# Antibody Fv mutations against a GTP cyclohydrolase

The target is GTP cyclohydrolase from Cohnella candidum.

Target sequence: MFVISLKYKVPIQQVEHHLEAHRAFLEKYYANGHFLLSGRKVPRTGGLIVASGSDRDEIERIIAQDPFYVHQIADYEVTEFEPTQWDVRLDSMINSKE

Starting Fv, numbered sequentially along each chain: VH: EVQLQESGAELMKPGASVKISCKATGYTFTDYGMEWIKQRPGHSLEWIGEINPADGQTYYNEKVKGKVTFTADASSNTAYMQLSSLTSEDSAVYYCARLSDSGNYWGQGTTLTVSS VL: DIELTQSPATLSVTPGDSVSLSCRASQSIGRDLHWYQQKSHESPRLLIKYASQLASGIPSRFSGSGSGTDFTLSINSVETEDFGVYFCQQDYNFLLTFGGGTKLDIK

In silico complex, binder last:
């Protein structure tokens, strides 16, 4: 699994300008099963995306499709981790990866 | 309802400094950038820059670099713009604005007059 | 900087006339152009976003068109409350710029 951390590098008015396109990108990758969860950082300095899989090169190719990447809105940090413990409410998500 | 309330009009001498405030109500202050915009009498609008109240990150128009400093106080939901070394060219109305996908909101404007 | 050039500088009309205001960008900005109205002693009011989308609460007599470098604001059947100054603004990049304005006067 991956945690993708976004840090905004432009004024918030530019983040707002591209936000609709970014949400459409997120919806695409939710629909195909790559993304599990995403949201804003608190305070609003960027965002986070939690992604399935173990192929880092595929995650980098997906990031390249993000309007926030294309328009240089954010810097991306990708951290891979292997889930070893989780709450039972997440069993179907964790155990469904193949 | 989103409201941006600016501080009152200022009459200043050349060489002085002034600090204009913009108090935000009706939304989470740290969720949106605050823009500052200058308008001299009979002229168009000029973007001065933005502060992100979440982390204090600022962006300035290069034309005003060294003239202007933005700050924000999350505890009071207030953004500030300080102008230094005032000249007659700084005489203008100054707006704070929230320019976002969910809404476009402007303060009432603060008139600054710099008179020798 | 992306320059926005508005024409004409002043337009004198009678209520009921239809008018068009021009904004030209110094480079292609796609549809990243917005129109504002400013009446005397008031803050700017957003009319049109993204070249052609009517902002909330704006009467349908206002419309916008164009893309790239050439943009038009149209007012069908001008009303007395429409007199004031009209500005275009771009956010194609984060250095926001505004046009010089078109003053709409009663004839």
């Amino acid at each position: 699994m991956f945690v993708i951390s976004l840090k905004y590098k432009v004024p918030i008015q530019q983040v707002e300008h591209h936000l609709e396109a970014h949400r459409a990108f997120l919806e695409k990758y939710y629909a195909n099963g790559h993304f599990l969860l995403s949201g804003r950082k608190v305070p609003r300095t960027g965002g986070l995306i939690v992604a399935s899989g173990s192929d880092r090169d595929e995650i980098e190719r997906i990031i390249a499709q993000d309007p926030f990447y294309v328009h240089q809105i954010a810097d991306y940090e990708v951290t891979e981790f292997e889930p070893t413990q989780w709450d039972v409410r997440l069993d179907s998500m964790i155990n469904s990866k193949e | 309802e989103v409201q941006l309330q600016e501080s009152g009009a200022e009459l200043m001498k050349p060489g002085a400094s002034v600090k204009i405030s913009c108090k935000a109500t009706g939304y989470t202050f740290t969720d949106y950038g605050m823009e500052w915009i200058k308008q001299r009498p009979g002229h168009s609008l000029e973007w001065i820059g933005e502060i992100n109240p979440a982390d204090g990150q600022t962006y300035y128009n290069e034309k005003v670099k060294g003239k202007v400093t933005f700050t924000a106080d999350a505890s009071s939901n207030t953004a500030y713009m300080q102008l230094s070394s005032l000249t007659s060219e700084d005489s203008a109305v100054y707006y704070c604005a929230r320019l976002s996908d969910s809404g476009n909101y402007w303060g009432q404007g603060t008139t600054l007059t710099v008179s020798s | 900087d992306i320059e926005l050039t508005q024409s004409p500088a002043t337009l004198s009309v009678t209520p009921g006339d239809s008018v068009s205001l021009s904004c030209r960008a110094s480079q292609s900005i796609g549809r990243d152009l917005h129109w504002y109205q400013q009446k005397s002693h008031e803050s700017p009011r957003l009319l049109i976003k993204y070249a052609s989308q009517l902002a909330s609460g704006i009467p349908s007599r206002f419309s916008g068109s164009g893309s790239g470098t050439d943009f038009t604001l149209s007012i069908n059947s001008v009303e007395t409350e429409d007199f004031g100054v009209y500005f275009c603004q771009q956010d194609y990049n984060f250095l926001l710029t505004f046009g010089g304005g078109t003053k709409l006067d009663i004839k």

All structures and mutation effects here were computed from models of the interface, and none was measured.

## Round 1: VL D91H

VL D91, in CDR-L3, lay against target H17 and hydrogen-bonded to target Q14 through its backbone. Changing it to histidine was predicted to be beneficial, and the variant became the template.

H91 kept both contacts, and the differences appeared elsewhere. VH Y32 reached target E16, and VH D101 met target L19 and formed a salt bridge with R23. The VH D31 salt bridge to target R40 and the VL Y50 hydrogen bond to target H17 disappeared. A larger, mostly neutral ring may have seated the Fv better along the target helix.

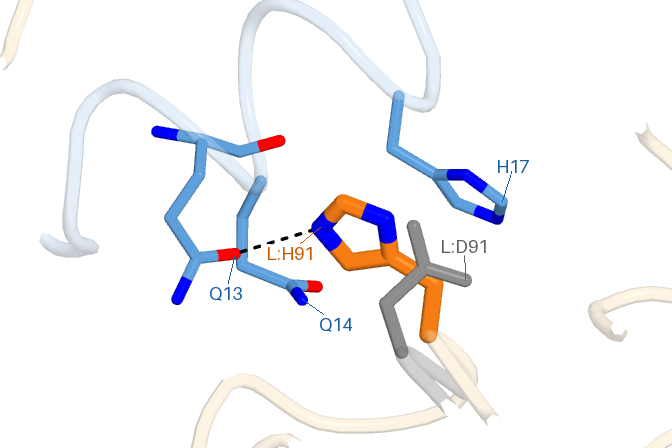
VL D91H is shown with target Q13, Q14 and H17, with the old side chain in gray, the new one in orange and target residues in blue. Each close-up shows one of several predicted models, with close polar atoms joined by dashes; the text follows the consensus of the predictions, so the two can differ.

## Round 2: VL D32Q + VL F94Y

VL D32, in CDR-L1, touched and hydrogen-bonded to target H17. VL F94, in CDR-L3, rested on target P11 and Q14, with a backbone hydrogen bond to Q13. The double mutant was expected to be a weaker binder than the template and was dropped.

Y94 preserved the phenylalanine's contacts and added target V10, but Q32 had no consistent partner. Losing the short acidic side chain that held target H17 seems the likelier cost, although the mutations were not separated.

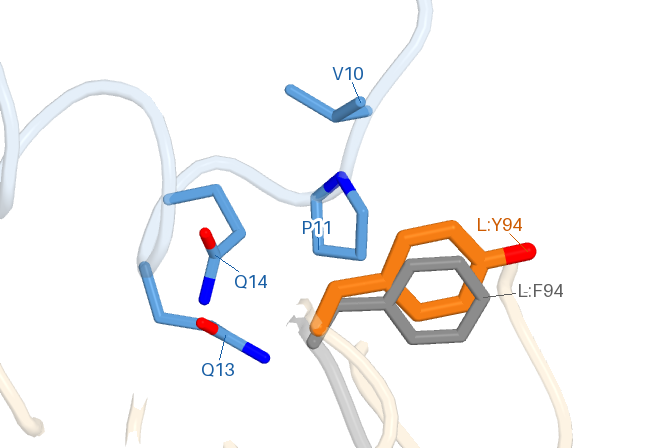
VL F94Y is shown with target V10, P11, Q13 and Q14.

## Round 3: VH Y32E

This mutation put glutamate in place of a CDR-H1 tyrosine that leaned on target E16. The calculation disfavored it, so the tyrosine stayed.

E32 formed a salt bridge with target R44, but also brought a negative charge close to target E16. VH D101 lost its contacts with target E16 and L19. Repulsion and the loss of ring packing probably outweighed the new ion pair.

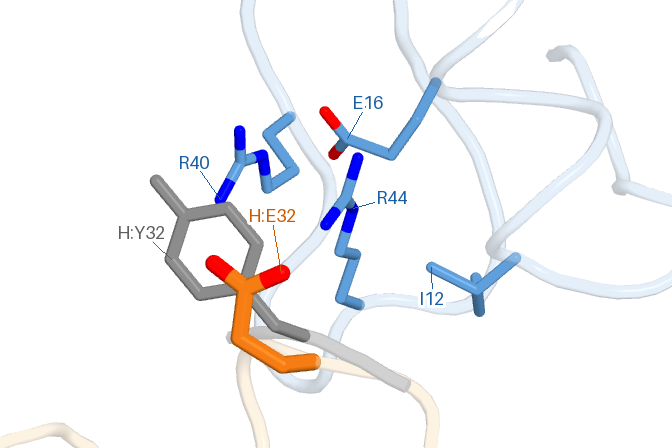
VH Y32E is shown with target I12, E16, R40 and R44.

## Round 4: VH E35Q

VH E35, at the end of CDR-H1, sat against target Q13. Swapping its acid for an amide was predicted to weaken binding, and the template was unchanged.

Q35 still touched target Q13, but VH E50 lost its hydrogen bond to that residue's backbone, and VH Y32 and S100 came away from target E16. New salt bridges, from VH D31 to target R40 and VH D55 to target K7, did not compensate. Since the two side chains are nearly the same size, the carboxylate itself may help organize the site around target Q13.

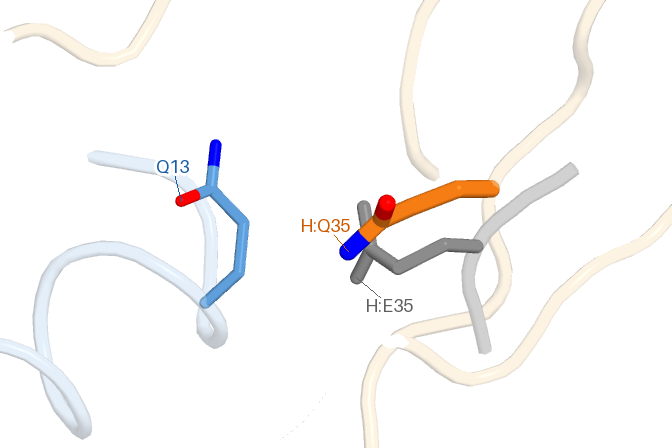
VH E35Q is shown with target Q13.

## Round 5: VH G33Y + VH Y59G

VH G33, in CDR-H1, only grazed target I12, while VH Y59, in CDR-H2, covered target V10 and P11. Exchanging the two residue types was computed to be highly unfavorable, and neither change was kept.

The variant could not be placed reliably on the target. A ring at VH 33 may have crowded target I12, and glycine at VH 59 removed a nonpolar surface from the target loop. Either could have been responsible.

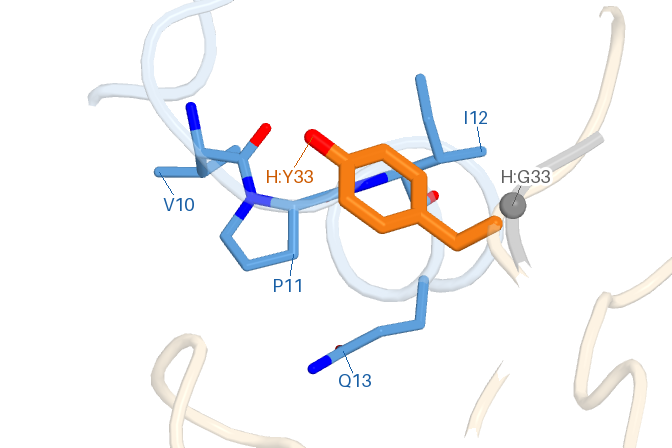
VH G33Y is shown with target V10, P11, I12 and Q13, with the variant superimposed on the earlier design's pose.

## Round 6: VL N93G

VL N93, in CDR-L3, used its backbone to hydrogen-bond to target Q14. Removing its side chain was predicted to be deleterious, and asparagine was retained.

The backbone bond survived, but VH Y32 let go of target E16, and VH D101 of target E16 and L19. The local contacts do not explain this, though glycine may have loosened the loop enough to shift the Fv.

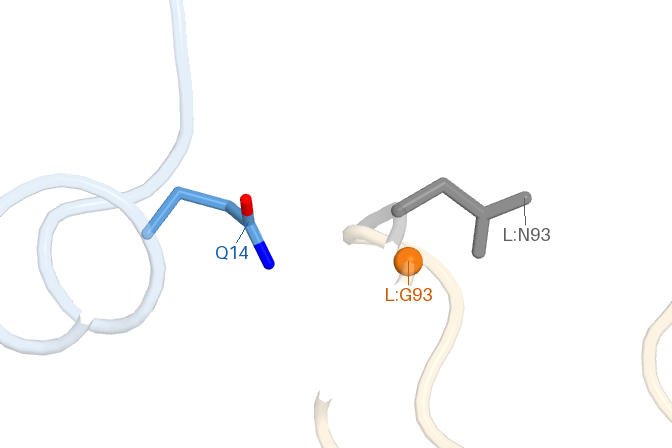
VL N93G is shown with target Q14.

## Round 7: VH E35L

Here the glutamate beside target Q13 became leucine. The variant was expected to be a much weaker binder and was discarded.

No dependable binding arrangement emerged. Together with round 4, this suggested a polar site that prefers a carboxylate: the amide retained some hydrogen-bonding ability and cost less, while leucine offered none.

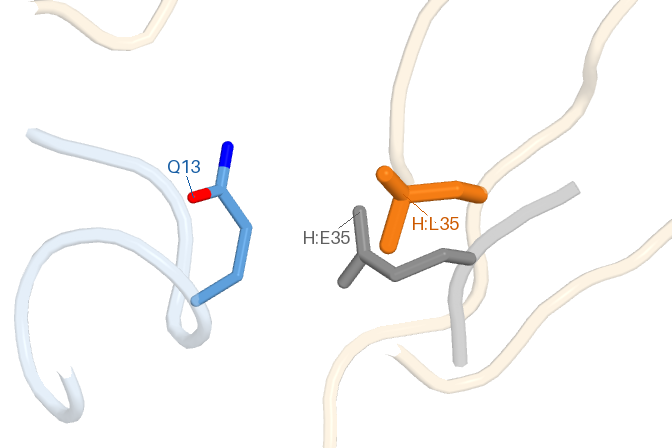
VH E35L is shown with target Q13.

## Round 8: VH A54G

VH A54, in CDR-H2, was in contact with target P43. Trimming it to glycine was favored by the calculation, giving a new template with VL D91H + VH A54G.

G54 only brushed target P43, and no new contact accounted for the gain. Glycine might allow a more comfortable backbone turn, or relieve crowding against the target loop.

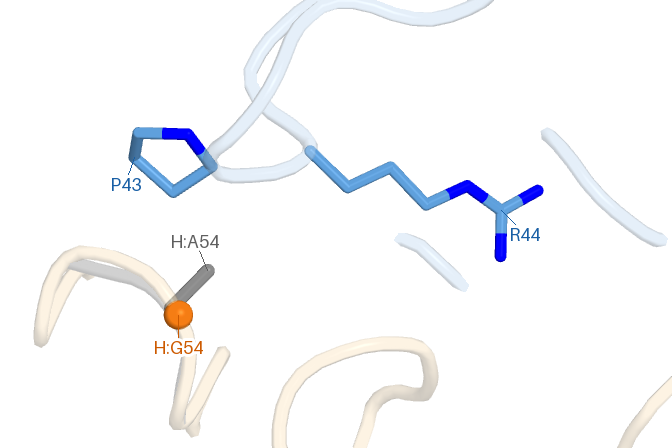
VH A54G is shown with target P43 and R44.

## Round 9: VH Y32E

The round 3 mutation was repeated on the new template, where VH Y32 made only glancing contact with target E16 and R44. It was predicted to weaken binding greatly and was left out.

Again E32 paired with target R44 while sitting near the like-charged E16. This time VL H91 also lost packing and a hydrogen bond with target Q13. With so little tyrosine contact to lose, the added charge looked like the main problem.

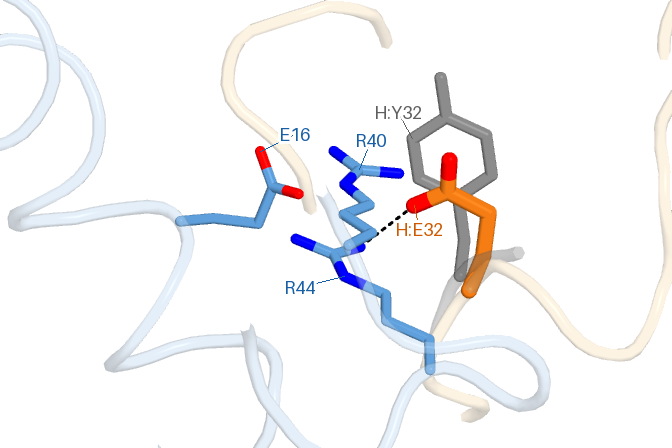
VH Y32E is shown with target E16, R40 and R44.

## Round 10: VH D55E + VL L96N

VH D55, in CDR-H2, lay against target P43 and T45, and VL L96, in CDR-L3, against target Q13. The calculation strongly disfavored the pair, so the template stood.

The model gave no trustworthy pose. The longer acid may have fitted poorly against the target loop, or asparagine may have failed to replace leucine's nonpolar support for target Q13. Their separate effects were unknown.

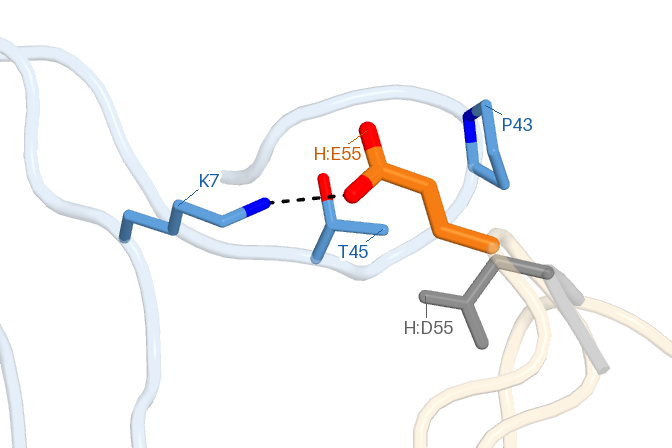
VH D55E is shown with target K7, P43 and T45.

## Round 11: VH G54K

Lysine replaced the CDR-H2 glycine that skimmed target P43. This was predicted to be severely deleterious, and glycine remained.

The position of the Fv on the target became uncertain. As glycine had also outperformed alanine, a shortage of room or a backbone preference for glycine would fit both results. Lysine would additionally bring positive charge near target R44.

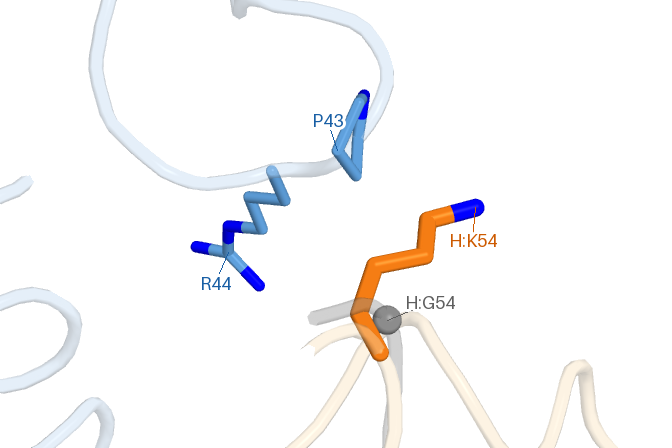
VH G54K is shown with target P43 and R44.

## Round 12: VH D101S + VL N93H

VH D101, in CDR-H3, had a salt bridge with target R23 and a backbone hydrogen bond to target E16. VL N93 had its backbone bond to target Q14. The combination was predicted to strengthen binding substantially, and both mutations joined the template.

S101 gave up the salt bridge but kept the backbone bond, added a side-chain hydrogen bond to target E16 and nestled against L19. A small hydroxyl plausibly suits the neighborhood of target E16 and E20 better than another acid.

H93 had little contact with target Q14, but VL H91 and the VL Y92 backbone gained hydrogen bonds to it, and VL F94 reached target V10. CDR-L3 may therefore have settled into a better fit. Neither mutation was tested alone, so the credit belonged to the pair.

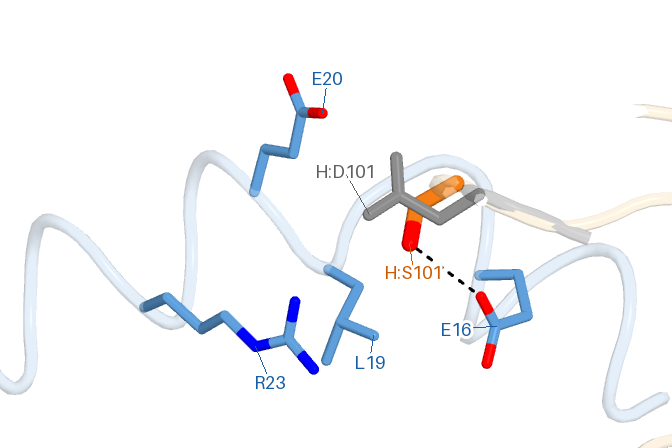
VH D101S is shown with target E16, L19, E20 and R23.

## Round 13: VH D31N + VH S100A

VH D31, in CDR-H1, hydrogen-bonded to target R44 through its backbone, and VH S100, in CDR-H3, touched target E16. Together the mutations were predicted to be neutral, and they were not adopted.

N31 and A100 reproduced those contacts. Neither interaction appeared to need the original charge or hydroxyl, though offsetting effects could not be excluded.

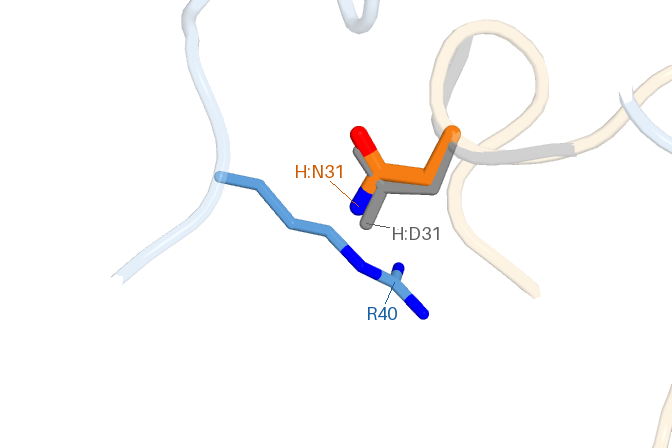
VH D31N is shown with target R40.

## Round 14: VL H93Y

VL H93 sat at the fringe of the interface, scarcely meeting target Q14. Tyrosine there was computed to be unfavorable, so histidine stayed.

Y93 was just as peripheral. The VL F94 backbone gained a hydrogen bond to target Q14, but VL H91 lost its own, and F94 left target V10. As with glycine in round 6, the effect seemed indirect, perhaps acting through the shape of CDR-L3.

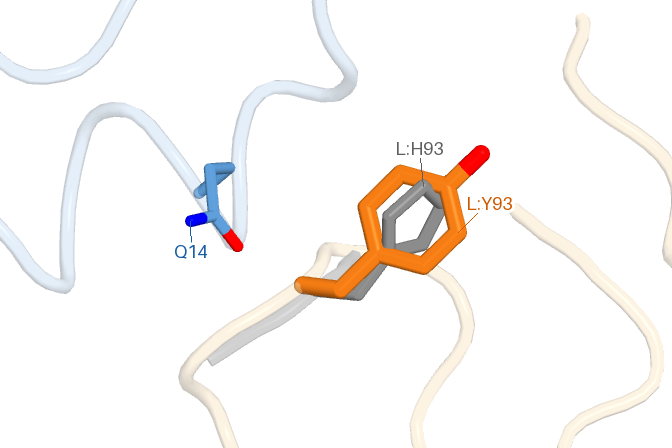
VL H93Y is shown with target Q14.

## Round 15: VH D31S + VH S101N

VH D31 had its backbone bond to target R44. VH S101 hydrogen-bonded to target E16 through both backbone and side chain, and touched L19. The double mutant was expected to be a far weaker binder and was set aside.

S31 kept the backbone bond. N101 retained its own and packed against target E16 and L19, but the side-chain hydrogen bond was gone. VL H91 also lost its bond to target Q14, and VL F94 its contact with V10. The bulkier amide at VH 101 was the likelier cause, although it was not isolated.

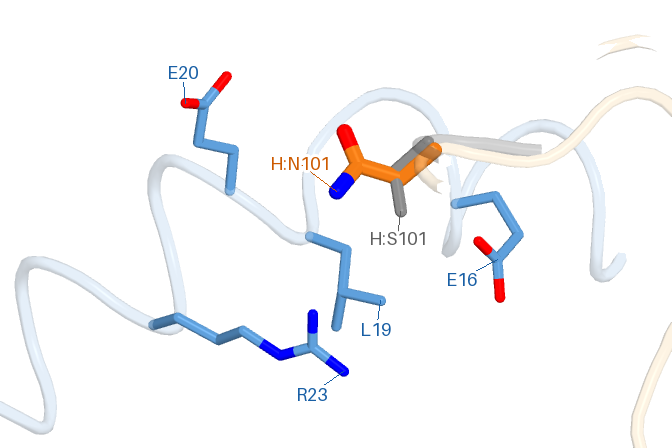
VH S101N is shown with target E16, L19, E20 and R23.

## Round 16: VL L96Y

The CDR-L3 leucine that supported target Q13 was enlarged to tyrosine. This was predicted to be strongly deleterious and was not carried forward.

Y96 touched and hydrogen-bonded to target Q13, and VL Y50 gained a bond to target H17. However, VL H91 lost its packing on target Q13 and its hydrogen bonds to that residue's side chain and backbone. The large ring apparently gained its contact by displacing a more useful neighbor.

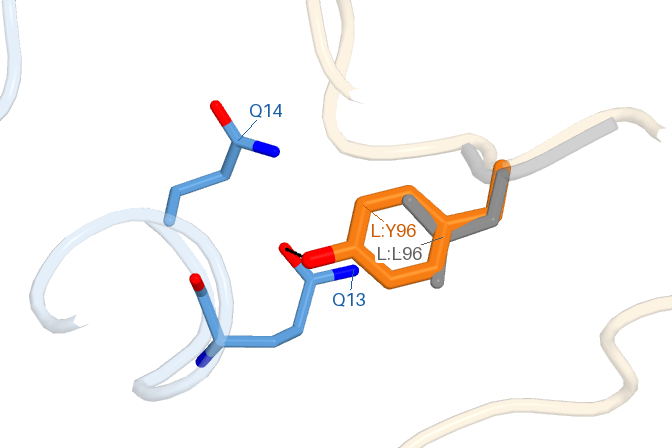
VL L96Y is shown with target Q13 and Q14.

## Round 17: VH G54A + VL H91D

These mutations restored two starting residues. VH G54 had been just within reach of target P43, while VL H91 hydrogen-bonded to target Q13 and Q14 and packed against Q13 and H17. The reversal was computed to be very unfavorable, and the template was retained.

A54 made only faint contact with target P43 and R44. D91 hydrogen-bonded to target H17 and, through its backbone, to Q14, but no longer engaged Q13. VH D55 lost target P43, VL Y92 lost Q14 and VL F94 lost V10. The result agreed with rounds 1 and 8 without showing which reversion cost more.

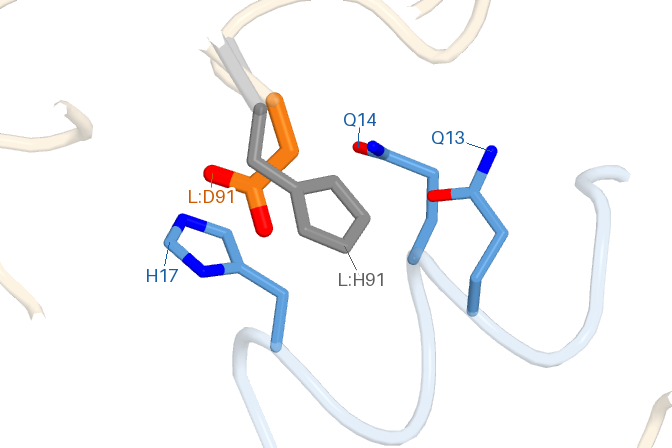
VL H91D is shown with target Q13, Q14 and H17.

## The best design and what the target wants

The best design was the round 12 template, VH A54G + VH D101S + VL D91H + VL N93H. It had a confidently modelled interface and was expected to be a much stronger binder than the starting Fv.

Final sequence: VH: EVQLQESGAELMKPGASVKISCKATGYTFTDYGMEWIKQRPGHSLEWIGEINPGDGQTYYNEKVKGKVTFTADASSNTAYMQLSSLTSEDSAVYYCARLSSSGNYWGQGTTLTVSS VL: DIELTQSPATLSVTPGDSVSLSCRASQSIGRDLHWYQQKSHESPRLLIKYASQLASGIPSRFSGSGSGTDFTLSINSVETEDFGVYFCQQHYHFLLTFGGGTKLDIK

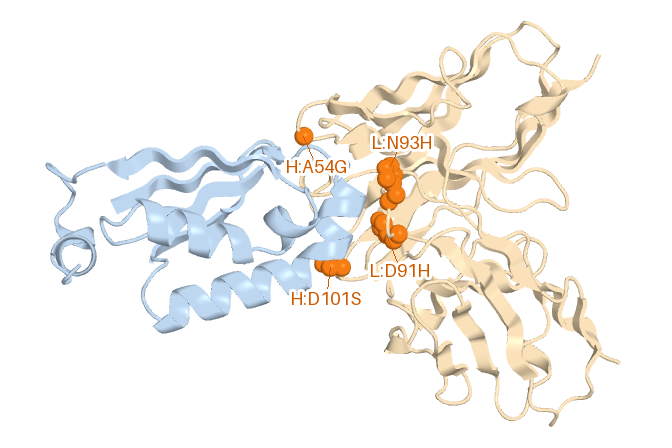
The whole final complex is shown with the target in pale blue, the binder in pale orange and the side chains that differ from the start as orange spheres.

The predictions favored a close fit around the helix bearing target Q13, Q14, E16 and H17. Around Q13 they preferred histidine at VL 91, a carboxylate at VH 35 and leucine at VL 96, with VH E50 bonding to the target backbone. Target H17 was held by VL D32 and Y50. Near target E16, the best design had an uncharged ring at VH 32 and a small hydroxyl at VH 101, the latter introduced together with histidine at VL 93.

On the flanking loops, the aromatic VH Y59 and VL F94 covered target V10 and P11, VH N52 and D55 met the P43 to T45 stretch, and glycine was preferred at VH 54. VH 31 and 100 appeared to tolerate conservative changes.

The calculations argued against adding negative charge beside target E16, removing the VH 35 acid, placing bulk at VH 54 or VL 96, and using glycine or tyrosine at VL 93. New salt bridges and hydrogen bonds were not enough on their own, and the predictions favored designs that preserved the surrounding contacts with the target helix.